# Shaping a minibinder for a HepT-like protein

The target is a HepT-like domain-containing protein. Its binding site is a mostly helical surface with an adjoining loop, where exposed aromatic side chains lie alongside charged ones.

Target sequence: MPHNIALLRADIEDELAKLEELARVFDTVREKLDLEPAEVSVYDRGAIGYLLHNFYSGCENMFRRIAAFFENDIGTDTWHADLLRRMKLNVEGYRPAVIDDELYRLLQDFRGFRHVFRNAYSFELDWERERLVALRFETTLNLVREQVAAFLDGLDELR

The starting design, a 91-residue minibinder: GIYLSDEEPDLLLRMAQLIIDYPANPDNYDEFVKEFEEAIEALGKLSPELYRIFKDALKEFKKTGLSWVLFQAIVDVFKDSENFEEWFKNR

The predicted pose of the binder on its target:
Amino acid sequence: MPHNIALLRADIEDELAKLEELARVFDTVREKLDLEPAEVSVYDRGAIGYLLHNFYSGCENMFRRIAAFFENDIGTDTWHADLLRRMKLNVEGYRPAVIDDELYRLLQDFRGFRHVFRNAYSFELDWERERLVALRFETTLNLVREQVAAFLDGLDELR
Amino acid sequence: GIYLSDEEPDLLLRMAQLIIDYPANPDNYDEFVKEFEEAIEALGKLSPELYRIFKDALKEFKKTGLSWVLFQAIVDVFKDSENFEEWFKNR
Repeated sequence: MPHNIALLRADIEDELAKLEELARVFDTVREKLDLEPAEVSVYDRGAIGYLLHNFYSGCENMFRRIAAFFENDIGTDTWHADLLRRMKLNVEGYRPAVIDDELYRLLQDFRGFRHVFRNAYSFELDWERERLVALRFETTLNLVREQVAAFLDGLDELR
Repeated sequence: GIYLSDEEPDLLLRMAQLIIDYPANPDNYDEFVKEFEEAIEALGKLSPELYRIFKDALKEFKKTGLSWVLFQAIVDVFKDSENFEEWFKNR
């Protein structure tokens, strides 16, 4: 395995391990998603919101490492503006697609939530919108794990 | 319950903002820890109890890499507070 690919894989696997720790945290709060909205305190909403924020940031960090590895010579104006969309594209001559359309649409929901969650106490969280995103957490993480692993394995096969 | 002094909620909210900003910039680990420790020291001048809570949380963050433990510590302090909600309404 070339040293550069091995280093990329190590960086990505380290980030995935942090996302797995977030999954364990999610297990401790999952039942709150089934409560009546009045039973979910503003503090619980904030804590769950931070988990969703942290999850998308971790995905984004992985995608930035992939982009930096393969797309460094591409002009930054267009690519830099839409990292998530670039991850679903097969970039001929540089790299295959990292994620499919289903995962892309799920991650757009998490990205949208991250834009709303800017600080702990400067806004009123829409719990029903937050809850719908949180309900997708486990499915989205499973797809990220599977598709990023498949991407990295495909790189090993490019020789 | 914890009763927060006049200055403690502002420090805690600024600490919360550092925590919120960190996950998108993990390469800033050393700077984040430095700034967070400075905030803990400022908080410690007001409350030995809060100092201990956040030093312990920071230790766990350093072990796990999971900034969730820091954010949860902030939330727990506000949730257990006798006066945070009144302070927040009057800010």

Every structure and binding outcome here is computed, and none is measured. Each new design mutates the working design, the best so far, and is compared with it.

## The helical face around target Tyr50

What happens when binder helix 4 takes S67H and W68H?

Result: Predicted binding is much weaker, and the starting design stays. Binder Ser67 originally hydrogen-bonds to target Tyr50, while Trp68 rests against target Val25, Ala47 and Leu51. The mutant has no reliable placement on the target, so neither histidine can be judged separately.

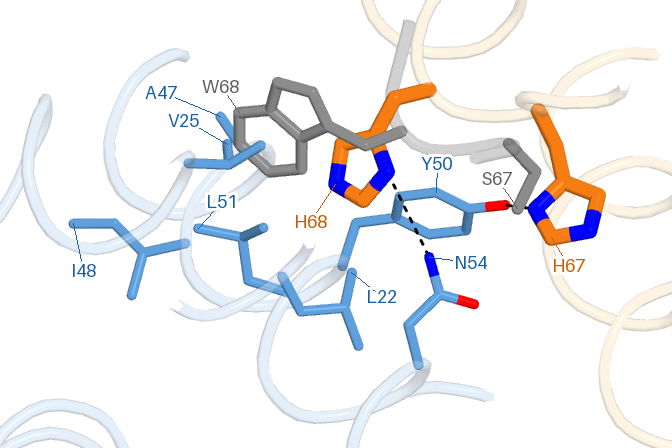
S67H and W68H near target Val25, Ala47 and Tyr50, with old side chains in gray, new ones in orange and target residues in blue. Throughout, dashed lines are the polar contacts of just the one model drawn; some don't hold up in repeat predictions, and the text doesn't count them.

How about S67I, F71V and V75L in helix 4, with F88Y in helix 5?

Result: The set is computed to be strongly unfavorable and is dropped. It removes the hydroxyl of binder Ser67 and the Phe71 ring, which covers target Gly46, Ala47 and Tyr50. It also enlarges the side chains touching target Tyr43 and Tyr121. With no dependable model of the complex, the cause remains open.

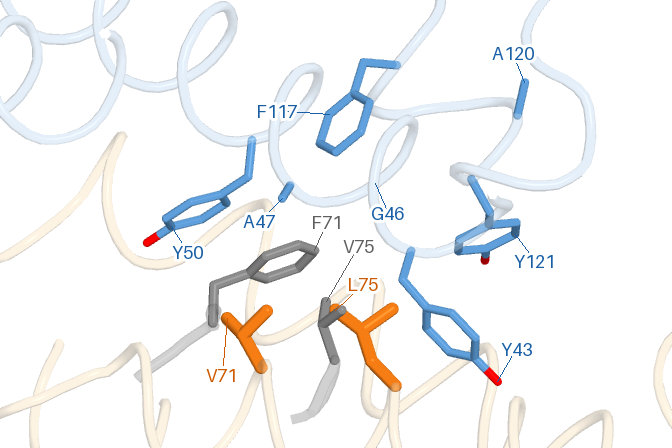
F71V and V75L beside target Tyr43, Gly46, Ala47 and Tyr50.

What do I20S, P26L, L66Y and F78L do together?

Result: The modelled interaction gets weaker, so the starting design remains. Binder Ile20, in helix 1, lies against target Tyr50, His53, Phe117, Asn119 and Ala120. Serine keeps the backbone hydrogen bond to His53 but packs only against Phe117, a plausible cost. Binder Leu26 still meets target Asn61, Tyr66 loses target Leu22, and Leu78 adds target Phe123.

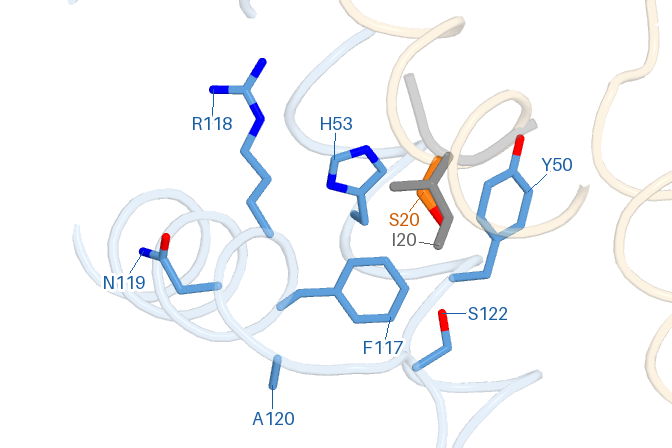
I20S among target Tyr50, His53, Phe117 and Ala120.

What does W68H do alone?

Result: It is predicted to be helpful and gives the new working design. The smaller ring at binder position 68 keeps target Val25 and trades Ala47 and Leu51 for Tyr50. Binder Ala24 also gains a backbone hydrogen bond to target Arg64, so the binder may settle differently. In hindsight, the first design's trouble probably comes from S67H, alone or through the pairing.

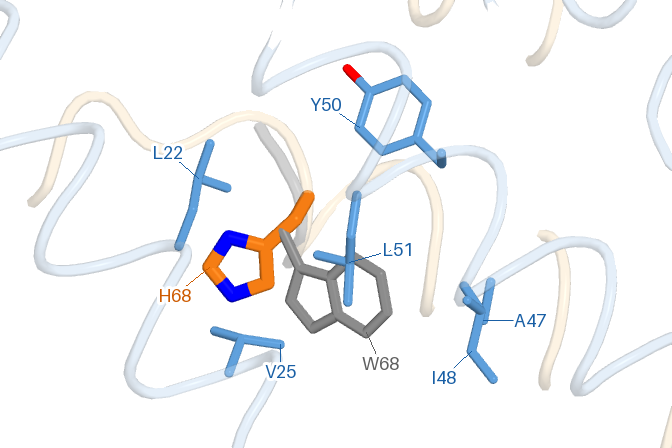
W68H near target Val25, Ala47, Tyr50 and Leu51.

## Target Tyr43 and the Tyr121 loop

How do F78L and K79E, at the end of helix 4, fare?

Result: Predicted binding is stronger, and both are carried forward. Binder Leu78 touches target Tyr43 and Phe123, just as phenylalanine does. Glu79 stays against target Tyr43 but brings a negative charge close to target Asp44, normally a drawback. These contacts do not explain the gain.

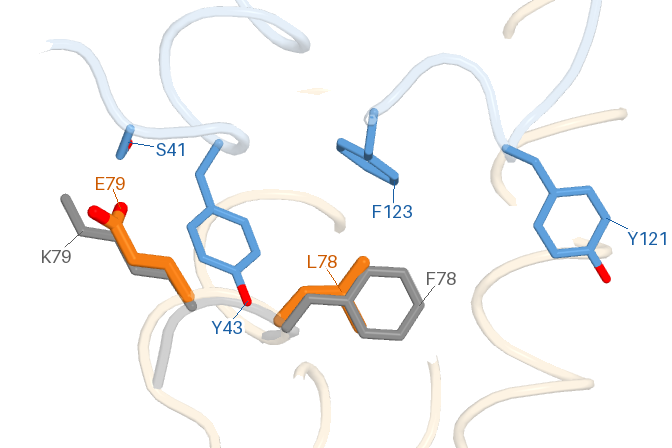
F78L and K79E beside target Tyr43 and Phe123.

What follows from L13F, A16V, S67F and F84M?

Result: The modelled interaction gets far weaker, and the mutations are discarded. In the working design, binder Leu13 meets target Ala120 and Tyr121, Ala16 grazes Ala120, and Phe84 leans on target Tyr43. The mutant cannot be placed with confidence. Again the Ser67 hydrogen bond to target Tyr50 is sacrificed, making it a suspect, though never an isolated one.

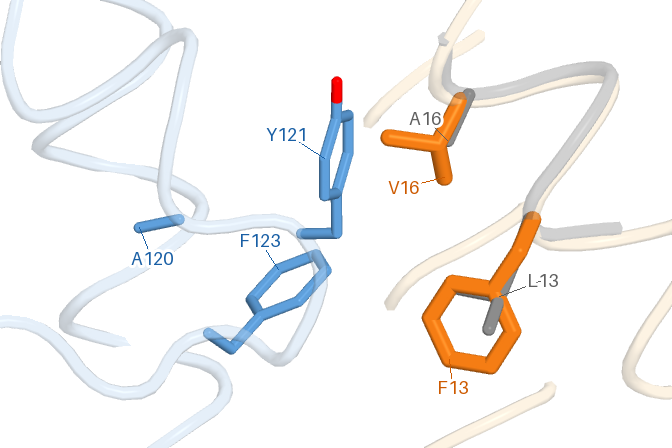
L13F and A16V next to target Ala120, Tyr121 and Phe123.

And L13M, A16M and I19T in helix 1, joined by H68E?

Result: This combination is predicted to be very harmful and is not kept. Binder Met13 loses target Ala120, Met16 reaches target Phe123, and Thr19 retains target Tyr50. Glu68 gains a hydrogen bond to target Asn54 but puts a charge beside target Leu22 and Leu51, which may be costly. Binder Gln17 also loses its hydrogen bonds to the target backbone at Arg118 and Ala120.

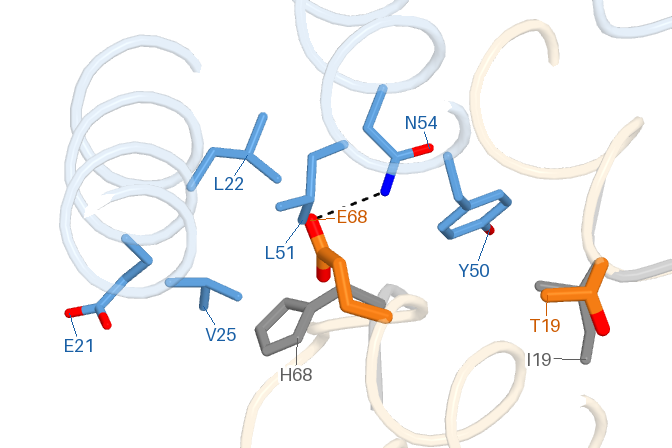
H68E and I19T around target Leu22, Tyr50, Leu51 and Asn54.

What is the effect of L13I, A16K, E79F and F84L?

Result: Predicted binding is far weaker, leaving the working design unchanged. The first pair of mutations alters binder side chains beside target Ala120, and the second alters those on target Tyr43. Disturbing both patches may be too much, but no credible complex emerges to show why.

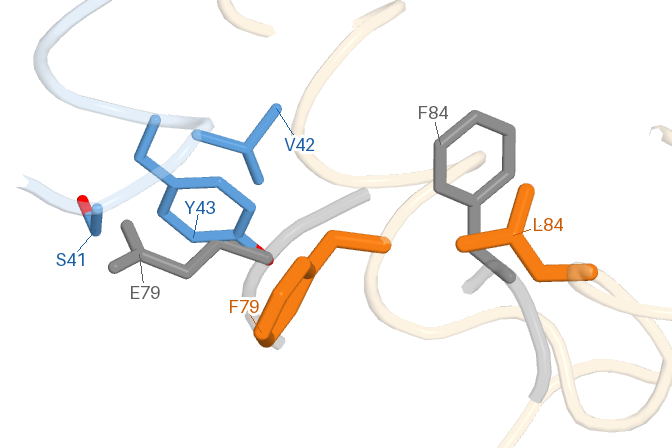
E79F and F84L near target Ser41, Val42 and Tyr43.

## Binder helix 1 and its surroundings

Where do Q17E, I19T, N28E and L78F lead?

Result: They are computed to be unfavorable and are set aside. Binder Gln17 hydrogen-bonds to the target backbone at Arg118 and Ala120, whereas Glu17 makes no lasting contact. Glutamate lacks the amide's hydrogen-bond donor, which may matter here. Binder Leu13 also leaves that loop, and Phe78 misses target Phe123. Thr19 keeps target Tyr50, and position 28 has no steady partner either way.

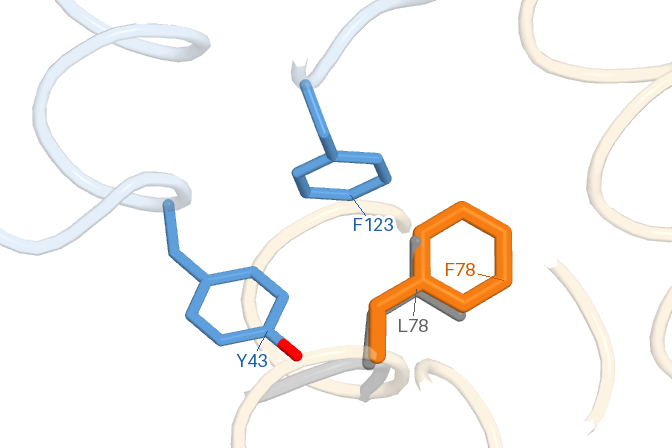
L78F with target Tyr43 and Phe123.

What about I19Y by itself?

Result: The modelled interaction gets much weaker, so isoleucine stays. Binder Ile19 touches target Tyr50 with its side chain and hydrogen-bonds to it through the backbone. Tyrosine yields no trustworthy placement. Since the smaller threonine preserves both contacts in earlier designs, the ring may simply be too bulky.

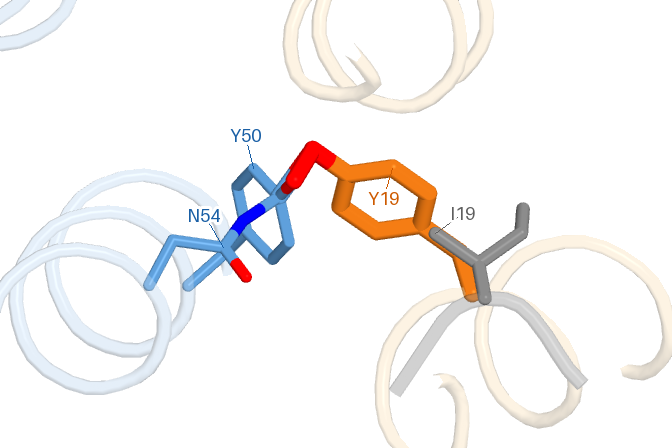
I19Y beside target Tyr50 and Asn54.

How does the binder respond to A24D, L66Y, Q72F and F88L?

Result: Predicted binding is stronger, and this becomes the working design. Binder Asp24 exchanges a backbone hydrogen bond to target Arg64 for salt bridges to target Arg114 and Arg118 and a hydrogen bond to Ser57, despite nearby target Glu60. Binder Gln72 only brushes target Ala47, but Phe72 covers Val25, Ala47 and Leu51, the patch Trp68 once occupied.

Binder Tyr66 keeps target Glu21 and loses Lys18, while Leu88 gives up target Tyr121 and Glu124. Charge pairing and hydrophobic packing are plausible sources of the gain, though no mutation can be credited alone.

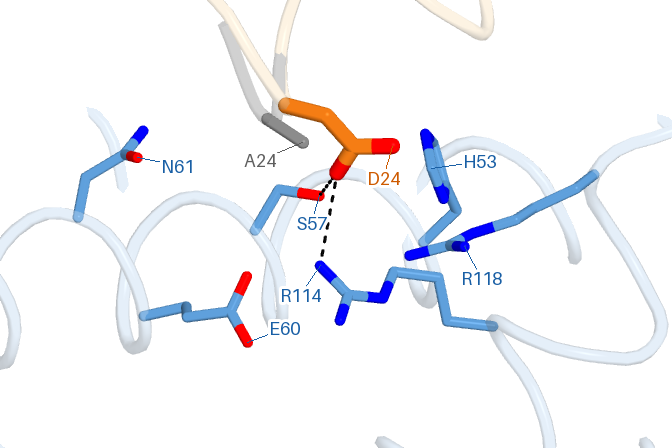
A24D among target Ser57, Glu60, Arg114 and Arg118.

## Side chains facing target Tyr121 and Gly46

What does L13A change?

Result: The mutation is predicted to be harmful, and leucine is retained. Binder Ala13 still touches target Tyr121 and even adds a backbone hydrogen bond to it. A methyl group offers less surface than leucine, which probably outweighs the new bond.

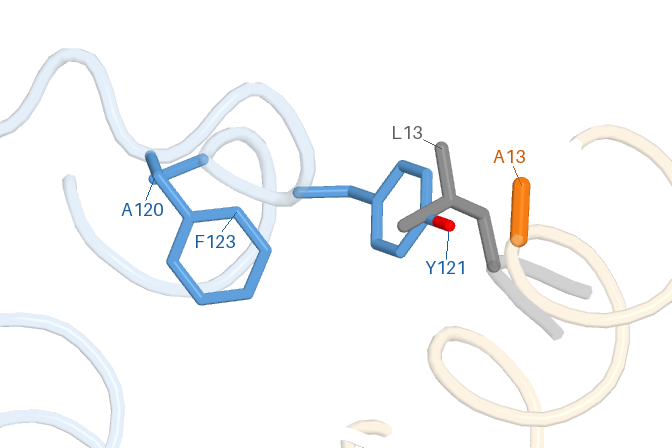
L13A near target Ala120, Tyr121 and Phe123.

What happens with F71Y in helix 4?

Result: Predicted binding is about the same, so the working design keeps phenylalanine. Binder Tyr71 holds target Tyr50 and Phe117 but loses Gly46. Elsewhere, binder Asp21 gains a salt bridge to target Arg118, and Arg91 a hydrogen bond to target Ser122, without net benefit. The added hydroxyl seems tolerated.

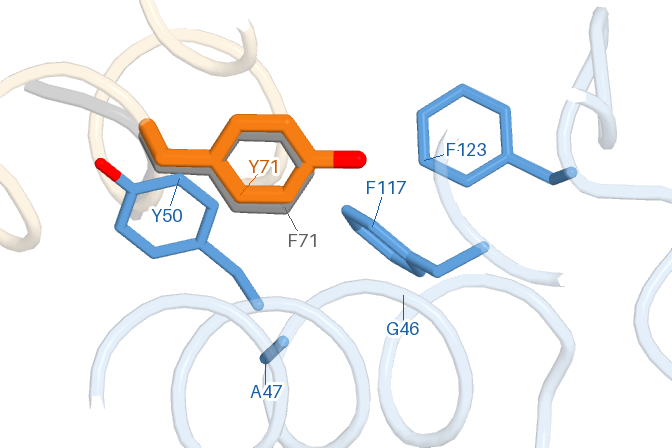
F71Y with target Gly46, Tyr50 and Phe117.

And F71V at the same position?

Result: Valine is computed to be highly unfavorable and is rejected. Binder Phe71 spans target Gly46, Tyr50 and Phe117, and without it no convincing complex forms in the model. Given the tolerance for tyrosine, this spot appears to need a large, flat side chain. F71V may also account for the second design's outcome.

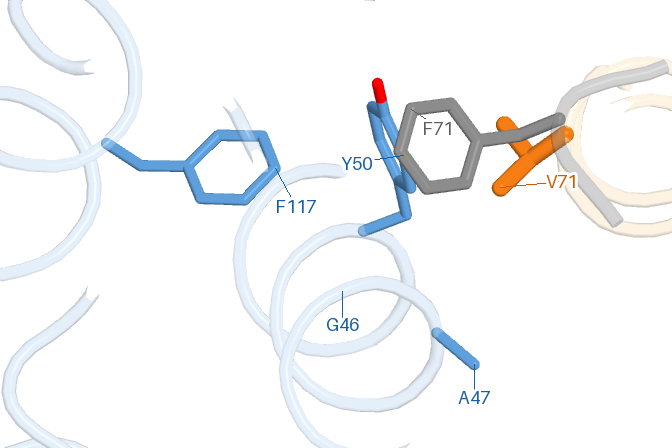
F71V facing target Gly46, Ala47, Tyr50 and Phe117.

What comes of pairing L13M with A16I?

Result: The modelled interaction gets weaker, and neither is adopted. Binder Met13 keeps target Tyr121 and adds Phe123, while position 16 goes from skimming target Ala120 to packing against Phe123. The extra contacts leave the loss unexplained, although every design that enlarges Ala16 does worse, always alongside other mutations.

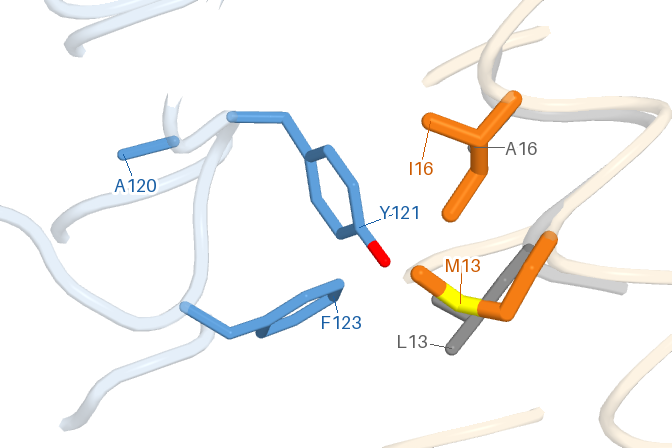
L13M and A16I beside target Ala120, Tyr121 and Phe123.

## The interface as a whole

The best design overall carries A24D, L66Y, W68H, Q72F, F78L, K79E and F88L. Its interface is modelled with confidence, and its predicted binding is far stronger than the starting design's.

Final sequence: GIYLSDEEPDLLLRMAQLIIDYPDNPDNYDEFVKEFEEAIEALGKLSPELYRIFKDALKEFKKTGYSHVLFFAIVDVLEDSENFEEWLKNR

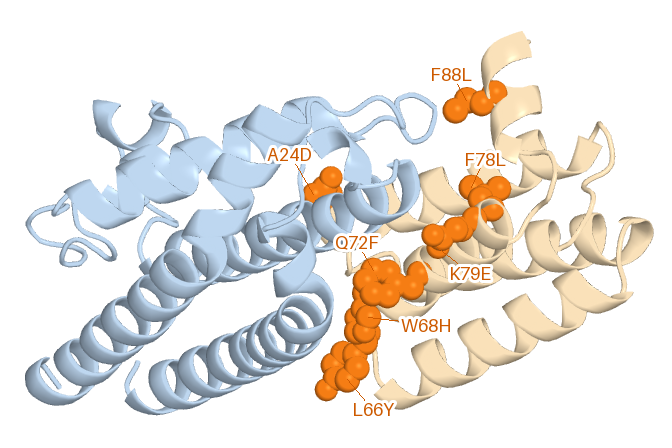
The final complex, with the target in pale blue, the binder in pale orange and side chains that differ from the start as orange spheres.

The predictions favor a binder that surrounds target Tyr50, using aliphatic side chains at 19 and 20, serine at 67, histidine over tryptophan at 68, and an aromatic ring at 71. They favor leucine at 13 against target Tyr121, and probably glutamine at 17 for the neighboring target backbone.

With support only from combined mutations, they also favor aspartate at 24 facing target Arg114 and Arg118, phenylalanine at 72 on the hydrophobic patch, and Leu78 and Glu79 joining binder Val75 and Phe84 around target Tyr43.

The clearest things to avoid, in these predictions, are tyrosine at 19, valine at 71 and alanine at 13. Replacing Ser67, shrinking Ile20 and enlarging Ala16 also look risky, though none is tested alone.